# Fitting an antibody to an acyl carrier protein

The starting design was an antibody Fv docked against the helices and loops of an acyl carrier protein from Caulobacterales. Every structure here was computed, and every verdict on binding comes from those predictions rather than from experiment.

Target sequence: MAQMIPSDDELFDVISKEALIDRATLTREANLEDLGIASLDVISVLFEVEERYGIVVEAEELSDCKTLGELMDKLKDRAQAAASV

Starting design: VH: QVQLQESGPGLVKPSQTLSLTCTVSGYSSPNDRLVNWIRQHPGKGLEWIGYIFNGRKAYYNPSLKSRVTISRDTSKNQFSLKLSSVTAADTAVYYCARRTNDDFYWGQGTLVTVSS VL: DVVMTQSPLSLPVTLGQPASISCRSSQSFRRIWLSFWHEWFQQRPGQSPRLLIYGVSNRASGVPDRFSGSGSGTDFTLKISRVEAEDVGVYYCYQLMIRSATFGQGTKLEIK

Structure prediction before any mutation:
Amino acid sequence: MAQMIPSDDELFDVISKEALIDRATLTREANLEDLGIASLDVISVLFEVEERYGIVVEAEELSDCKTLGELMDKLKDRAQAAASV
Amino acid sequence: QVQLQESGPGLVKPSQTLSLTCTVSGYSSPNDRLVNWIRQHPGKGLEWIGYIFNGRKAYYNPSLKSRVTISRDTSKNQFSLKLSSVTAADTAVYYCARRTNDDFYWGQGTLVTVSS
Amino acid sequence: DVVMTQSPLSLPVTLGQPASISCRSSQSFRRIWLSFWHEWFQQRPGQSPRLLIYGVSNRASGVPDRFSGSGSGTDFTLKISRVEAEDVGVYYCYQLMIRSATFGQGTKLEIK
């Protein structure tokens, strides 16, 4: 099982690869609606982070996120919770 | 113009395993991300059975989870549905369907009858 | 889990008149960037279903512009501005989730 908490750079790499978004446009301040991540690309990112870090989230848990940084912080919080089990 | 075709036995006896294959042709890129199995009982609506994402991760309708397996044939664009311990209640038209971000293609469906 | 409830289940319509079908989700999807997860399908008599609307409001390829989708949160609507004879069939709403998917019960549209 994944044992590490991803860094911002690691999450940016996963998101860039899975959603086919230019790595240079990804910042913590980026607005999620402006990024326009398609639904299957969101699923692809979430399954990849599950595989690498043991993070399991549902879409509705992410619905309150406005920025990419907020999304990433939720993923990191879940990675922290998974590591302490 | 992706095409999907379901294949397998049209008649299965109770307690046996229903086994179907979905062949995807007119292949598109990595956007073969999500392949569903869906069934439709006679005169009824659509029931989601499960999907497999990226040919690796499968998830199932909780009501069927204990009896169903969805997998990808490692040789290529073929996907498998297995439903164990069938009864007459499993008689339905079975569809495979492929979803991309802006398309959702359905196979023609195959009727599977469970009867002794 | 998520339940999609369609209304009405039977919809007789006079040719040329508008039609509207509602779909309500048991779970709310508040952000537009997640709304791509809702679709509408049409199943004509004797045929496989086909995609009409993806991502709440986008028409699939080859779908006439008399079809439109809208909604957010828990409530989604499919509208047909002027019903034609070829529109007879059953319409399903559909919700994709990360680890599941679900269909509404279907709405049978008929010409009266």
């Amino acid at each position: 099982m994944a044992q590490m908490i991803p860094s911002d750079d690691e999450l940016f790499d996963v998101i860039s690869k899975e959603a086919l978004i230019d790595r240079a446009t990804l910042t913590r301040e980026a607005n999620l609606e402006d990024l326009g991540i398609a639904s299957l690309d969101v699923i692809s990112v979430l399954f990849e982070v599950e595989e690498r870090y043991g993070i399991v989230v549902e879409a509705e848990e992410l619905s309150d996120c406005k920025t990419l940084g907020e999304l990433m912080d939720k993923l990191k919080d879940r990675a922290q919770a998974a590591a302490s089990v | 113009q992706v095409q999907l075709q379901e294949s397998g036995p049209g008649l299965v006896k109770p307690s046996q395993t229903l086994s179907l294959t979905c062949t995807v042709s007119g292949y598109s890129s990595p956007n073969d991300r999500l392949v569903n199995w869906i069934r439709q009982h006679p005169g009824k609506g659509l029931e989601w059975i499960g999907y497999i994402f990226n040919g690796r991760k499968a998830y199932y309708n909780p009501s069927l989870k204990s009896r169903v397996t969805i997998s990808r044939d490692t040789s290529k664009n073929q996907f498998s549905l297995k439903l164990s311990s069938v009864t007459a209640a499993d008689t339905a038209v079975y569809y495979c369907a492929r979803r991309t971000n802006d398309d959702f293609y359905w196979g023609q469906g195959t009727l599977v009858t469970v009867s002794s | 889990d998520v339940v999609m409830t369609q209304s009405p289940l039977s919809l007789p319509v006079t040719l040329g008149q508008p039609a509207s079908i509602s779909c309500r989700s048991s779970q709310s999807f508040r952000r537009i960037w997640l709304s791509f997860w809702h679709e509408w399908f049409q199943q004509r008599p004797g045929q496989s279903p086909r995609l009409l609307i993806y991502g709440v409001s986008n028409r699939a390829s080859g779908v006439p512009d008399r079809f439109s989708g809208s909604g957010s949160g828990t409530d989604f609507t499919l509208k047909i501005s002027r019903v034609e004879a070829e529109d007879v069939g059953v319409y399903y709403c559909y919700q994709l989730m990360i680890r599941s998917a679900t269909f509404g019960q279907g709405t049978k549209l008929e010409i009266k």

H: and L: mark the antibody's heavy and light chains, each numbered sequentially; unprefixed residues belong to the target.

The heavy chain covered one helix, with H:F53 lying across L40, I43, S44 and F47. CDR-L1 placed L:W33 against L32, V42 and L62, and L:W37 against S39, V42 and I43. Around these contacts, arginines and a lysine paired with acidic residues, including E48, E50, E51 and E58.

## Round 1

The first mutations were H:N101D and L:W33R/L96S/I98V. In CDR-H3, H:N101 had touched A38 and L40. L:W33 had occupied its hydrophobic patch, while in CDR-L3, L:L96 had met I43 and L:I98 had met L46, E58 and A59.

The variant underperformed in silico and was dropped. The aspartate hydrogen-bonded to the backbone, but the arginine kept only L32, the serine lost contact and the valine merely grazed the target. Giving up so much nonpolar packing probably hurt.

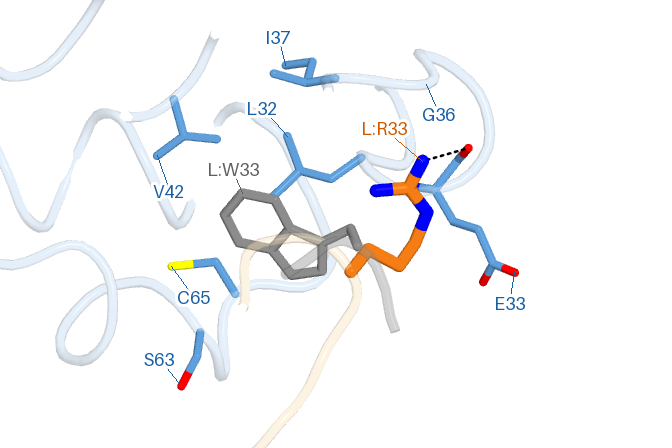
L:W33R near L32, I37 and V42, with the old side chain gray, the new one orange and target residues blue. In every panel, a dashed line is a polar contact in that particular model; the text counts only contacts that most of the models share.

## Round 2

H:Y59F/T100L and L:I98F changed a tyrosine on F47, a threonine skimming L40 and the isoleucine beside L46.

By the model, this design was less likely to bind. H:F59 kept F47 and L:F98 reached I43, L46 and F47, but H:L100 found no partner. Nearby, H:R99 and H:N101 lost hydrogen bonds to S39 and L40, which may have outweighed the new packing.

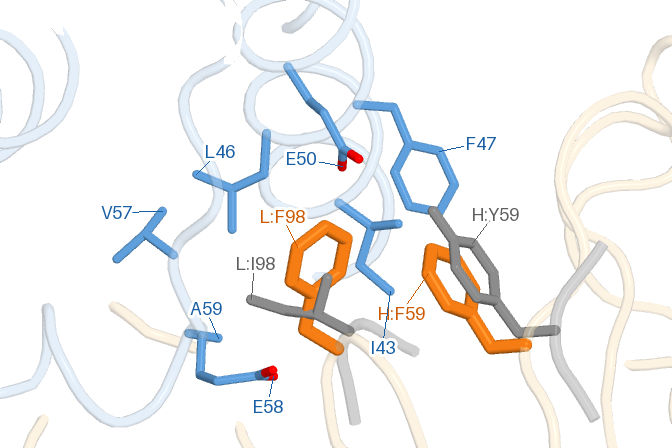
L:I98F and H:Y59F with I43, L46, F47 and E50.

## Round 3

Next came H:R33I/R56S and L:L96I/I98L. H:R33 had rested on L40 and H:R56 had formed salt bridges with E48 and E51; the light-chain pair had covered I43, L46, E58 and A59.

The modelled interface held level, so the starting design stayed. Of the new residues, only L:L98 made steady contact, with L46. The H:R56 salt bridges appeared dispensable here, perhaps because exposed charges are already well satisfied by water.

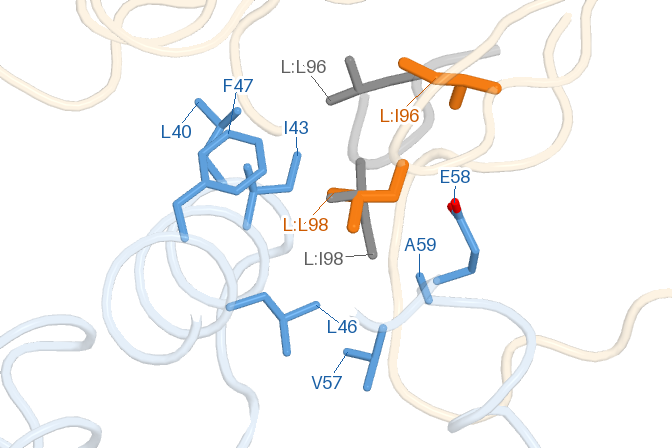
L:I98L/L96I with I43, L46 and A59.

## Round 4

H:L34F/Y59W and L:I98F/R99Y put aromatic rings at sites touching L40, F47, L46 and E58. L:R99 had paired with E50 and E58 and hydrogen-bonded to the V57 backbone.

The modelled interface deteriorated, and the set was discarded. Both phenylalanines broadened their contacts and H:W59 kept F47, but L:Y99 only brushed V57 and E58. CDR-H3 again lost hydrogen bonds, so extra bulk may have cost polar interactions.

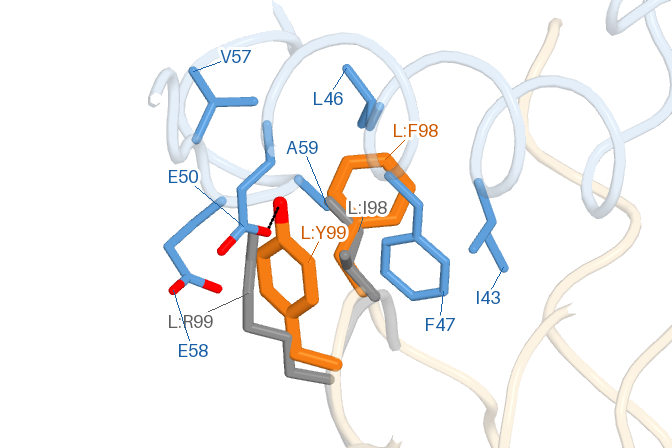
L:I98F/R99Y with L46, E50, V57 and E58.

## Round 5

H:D32N/R33I and L:R31I/S35L altered both CDR1 loops. H:D32 and L:S35 had no steady partners, and H:R33 lay on L40. L:R31 had bonded to the S63 backbone, close to the similarly charged K66.

This combination outperformed the start in silico and became the working design. H:N32 packed on L40 and hydrogen-bonded to D41, as H:N101 now did too. L:I31 settled on L62 and S63, while H:I33 and L:L35 made little or no contact. Replacing an acid near D41 and a base near K66 plausibly eased repulsion, though neither change was tested alone.

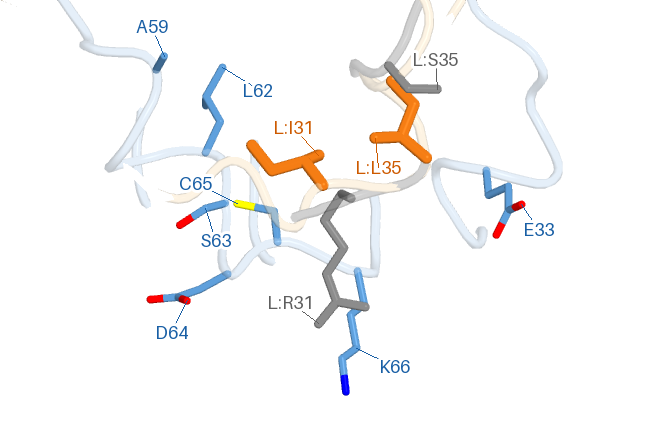
L:R31I/S35L with L62, S63 and K66.

## Round 6

H:Y51M/T100V and L:I31H/R99V followed. H:Y51 had touched F47, H:T100 had grazed L40, L:I31 had covered L62 and S63, and L:R99 had held E50 and the V57 backbone.

By the model, binding became far less likely, and the mutations were dropped. The complex could not be placed with confidence, leaving no reliable contacts to explain why.

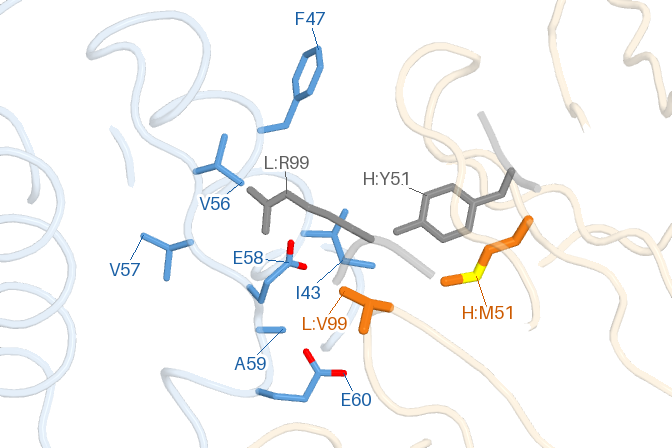
L:R99V and H:Y51M with F47, V57 and E58.

## Round 7

H:K57H/Y59K and L:L34A replaced two CDR-H2 residues that both touched F47 and bonded to E50, along with a leucine on V42 and L62.

The modelled interface improved, making this the working design. H:H57 and H:K59 stayed on F47 without the E50 bonds, and L:A34 only skimmed I37 and V42. The contacts offered no clear reason for the gain.

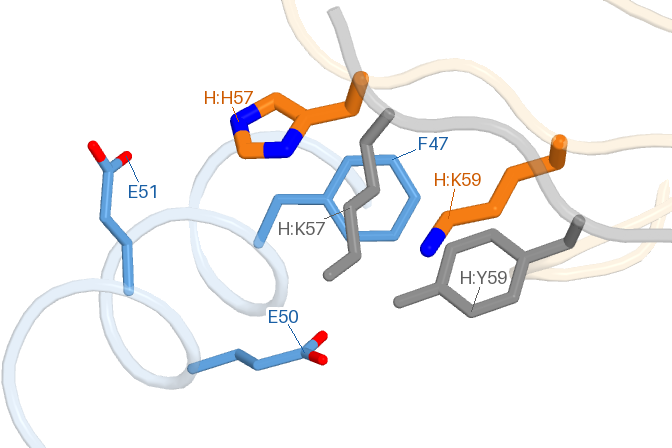
H:K57H/Y59K with F47, E50 and E51.

## Round 8

H:L34M and L:I31N/M97L changed residues that lay on L40, against A59 and L62, and loosely beside I43, respectively.

Binding looked about as likely as before, by the model, and the working design stood. H:M34 and L:L97 behaved like their predecessors. L:N31 hydrogen-bonded to the backbone of L62, S63 and C65, while L:W33 lost its bond to L62, suggesting an even trade.

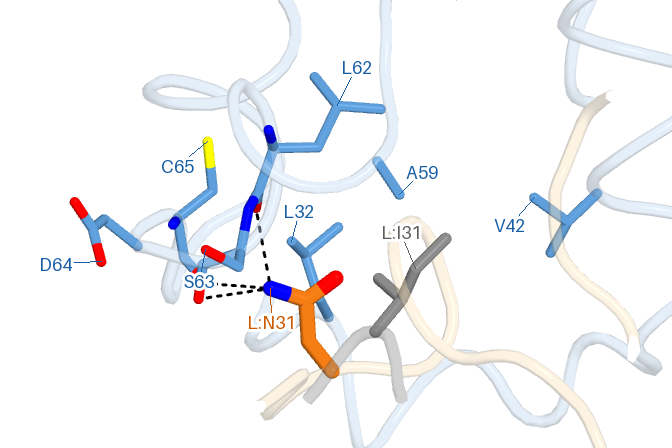
L:I31N with L62, S63 and C65.

## Round 9

H:L34M returned alongside L:I32P/F36N/I98V. H:L34 had touched L40, L:I32 had grazed E33 and S63, L:F36 had bonded through its backbone to S39, and L:I98 had met L46 and A59.

The variant outperformed the working design in silico and replaced it. L:P32 packed on S63 and L:F29 gained A59, while the L40, S39 and L46 contacts survived. Proline restricts backbone motion and may have steadied CDR-L1, but its contribution was not isolated.

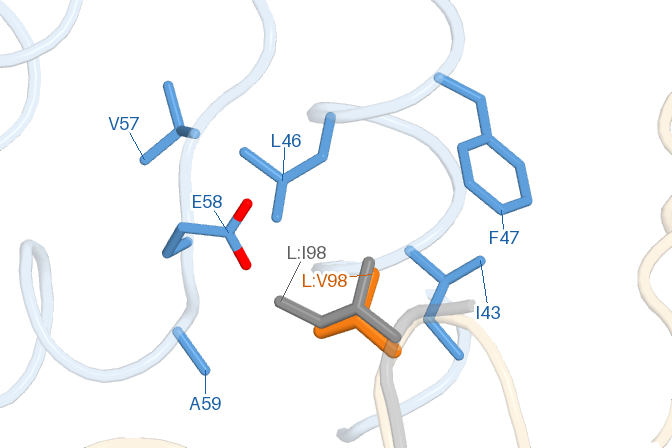
L:I98V with I43, L46 and A59.

## Round 10

H:N54I and L:L96W/R99M replaced an asparagine barely reaching S44, the leucine on I43 and the arginine bonded to the V57 backbone.

The modelled interface deteriorated sharply, and nothing was kept. L:W96 spread across S39, L40 and I43, L:M99 shifted to E58, and H:I54 lost contact. Heavy-chain hydrogen bonds to E18, S39 and D41 disappeared, possibly because the large ring crowded that end of the helix.

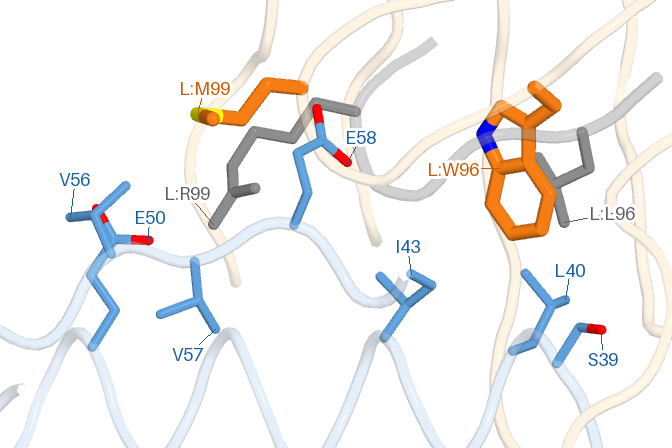
L:L96W/R99M with S39, L40, I43 and E58.

## Round 11

H:I33T and L:R30Y/N36F changed residues skimming L40 and S63 and restored the phenylalanine beside S39.

In silico, the variant matched the working design without displacing it. H:T33 and L:Y30 remained peripheral. L:F36 added packing on A38 and kept the S39 bond, which came from its backbone and so probably depended little on the side chain.

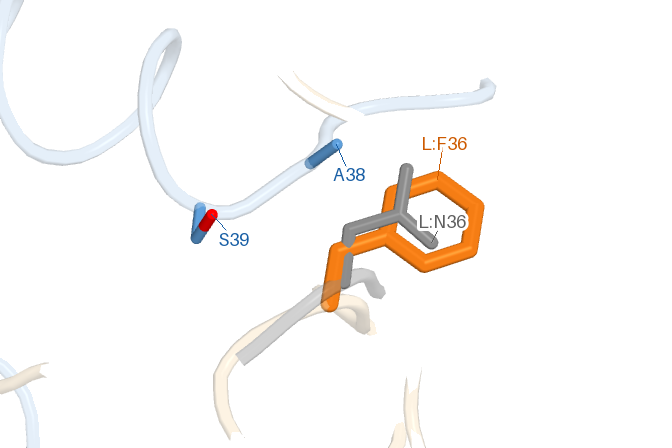
L:N36F with A38 and S39.

## Round 12

The mutations were H:N32Y/F53V and L:R30M. By now H:N32 hydrogen-bonded to D41, S44 and the E18 backbone. H:F53 still spanned L40 to F47, and L:R30 grazed S63.

This design was less likely to bind, by the model, and was set aside. H:Y32 touched only L20, H:V53 kept only I43, and L:M30 stayed marginal. Losing either the hydrogen-bond network or the ring's coverage could account for the decline.

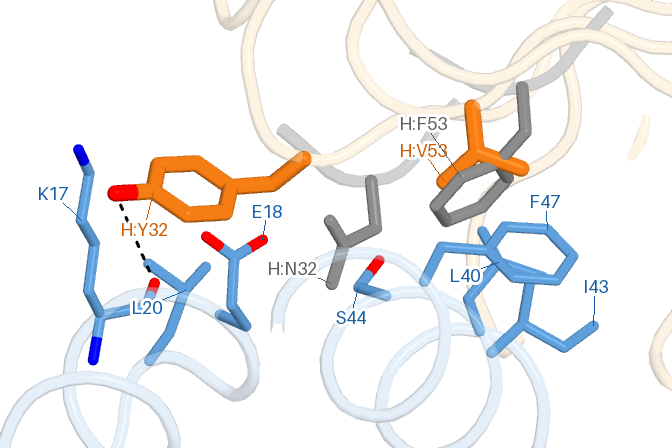
H:N32Y/F53V with E18, L20, I43 and S44.

## Round 13

H:Y51R/R99S and L:P32I/L96F touched four loops. H:Y51 had brushed I43 and F47, H:R99 had held S39 and L40, L:P32 had met S63, and L:L96 had met I43.

The set underperformed in silico and was not retained. L:I32 and L:F96 widened their contacts, but H:R51 found none and H:S99 barely reached L40. L:W33 lost L62 and L:L35 lost its backbone bond to I37, consistent with CDR-L1 shifting once the proline was gone.

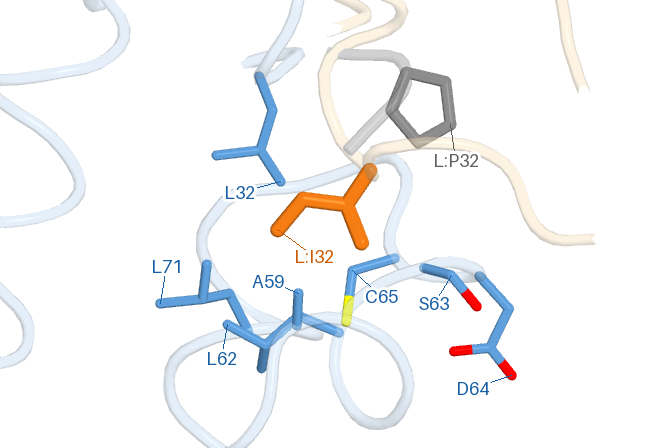
L:P32I with L62, S63 and C65.

## Round 14

H:F53L/R56N and L:L96A shrank the ring on the helix, the arginine paired with E51 and the leucine on I43.

Predicted binding became much less likely, so the working design remained. H:L53 no longer reached L40, and the other two lost steady contact. CDR-H3 also gave up its bond to D41. Since round 3 had tolerated losing H:R56, thinner hydrophobic packing seemed the likelier cause.

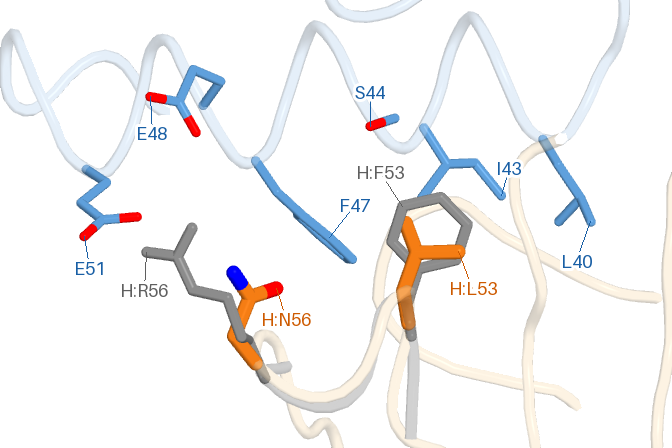
H:F53L/R56N with L40, I43, F47 and E51.

## Round 15

H:F53K/R56H and L:F29P/L96M revisited those three sites and added the phenylalanine resting on A59.

The variant underperformed badly in silico and was dropped. H:K53 kept L40 and bonded to S44 but left I43 and F47. H:H56 bonded to E51, L:M96 spread onto S39 and L40, and L:P29 barely reached A59. Lysine was probably a poor substitute for a flat ring on this largely nonpolar surface.

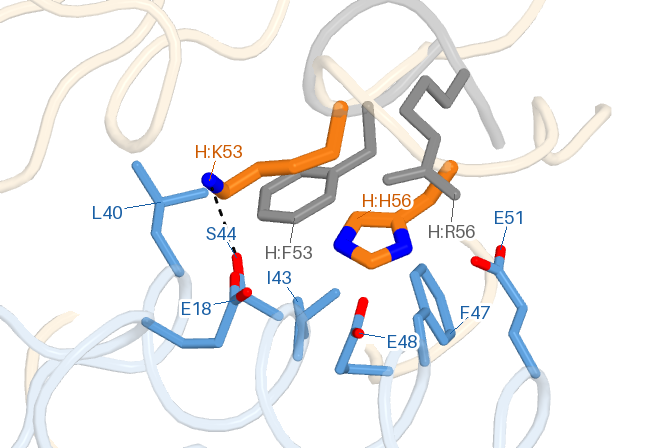
H:F53K/R56H with L40, S44, F47 and E51.

## Round 16

H:F53N/N101Y and L:R30D/L35M changed the same ring, the asparagine bonded to L40 and D41, the arginine near S63, and a leucine whose backbone paired with I37 and S39.

Here the modelled interface deteriorated severely. H:N53 retained only S44 and F47, H:Y101 only A38, and both light-chain replacements barely made contact. Packing and hydrogen bonds around L40 went together, which likely explained the drop.

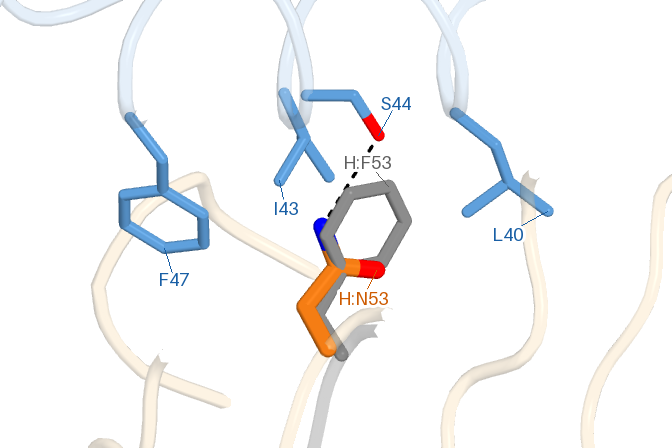
H:F53N with L40, I43, S44 and F47.

## The final design

The best design came from round 9, carrying H:D32N/R33I/L34M/K57H/Y59K and L:R31I/I32P/L34A/S35L/F36N/I98V. Its interface was confidently predicted, and by the model it was far more likely to bind than the start.

Final design: VH: QVQLQESGPGLVKPSQTLSLTCTVSGYSSPNNIMVNWIRQHPGKGLEWIGYIFNGRHAKYNPSLKSRVTISRDTSKNQFSLKLSSVTAADTAVYYCARRTNDDFYWGQGTLVTVSS VL: DVVMTQSPLSLPVTLGQPASISCRSSQSFRIPWALNWHEWFQQRPGQSPRLLIYGVSNRASGVPDRFSGSGSGTDFTLKISRVEAEDVGVYYCYQLMVRSATFGQGTKLEIK

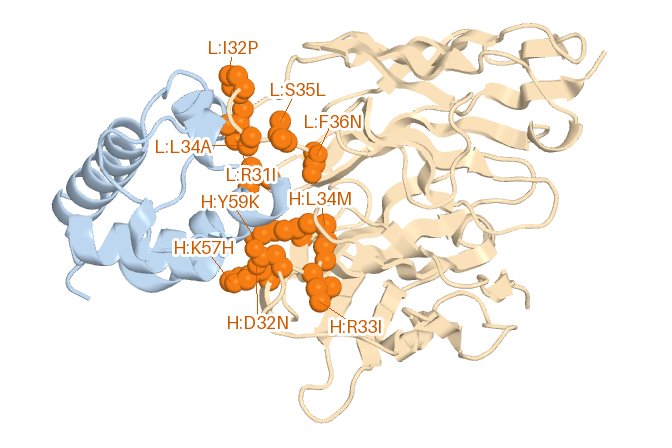
The final complex, with the target pale blue, the binder pale orange and side chains that differ from the start as orange spheres.

## What this target wants

The predictions favor hydrophobic coverage of L40, I43, L46 and F47, with phenylalanine at H:53 and modest branched side chains at L:96 and L:98. Tryptophans at L:33 and L:37 cover the neighboring surface around V42, and proline at L:32 may help position them.

They also favor neutral hydrogen-bonding asparagines at H:32 and H:101 beside D41, and arginines at H:99 and L:99 reaching S39 and the V57 backbone. Salt bridges to the helix's glutamates appeared less important.

Because mutations came in groups, these preferences remain inferences. The predictions argue against replacing H:F53, putting aromatic bulk at L:96 or L:98, or adding packing at the expense of the hydrogen bonds around S39 and D41.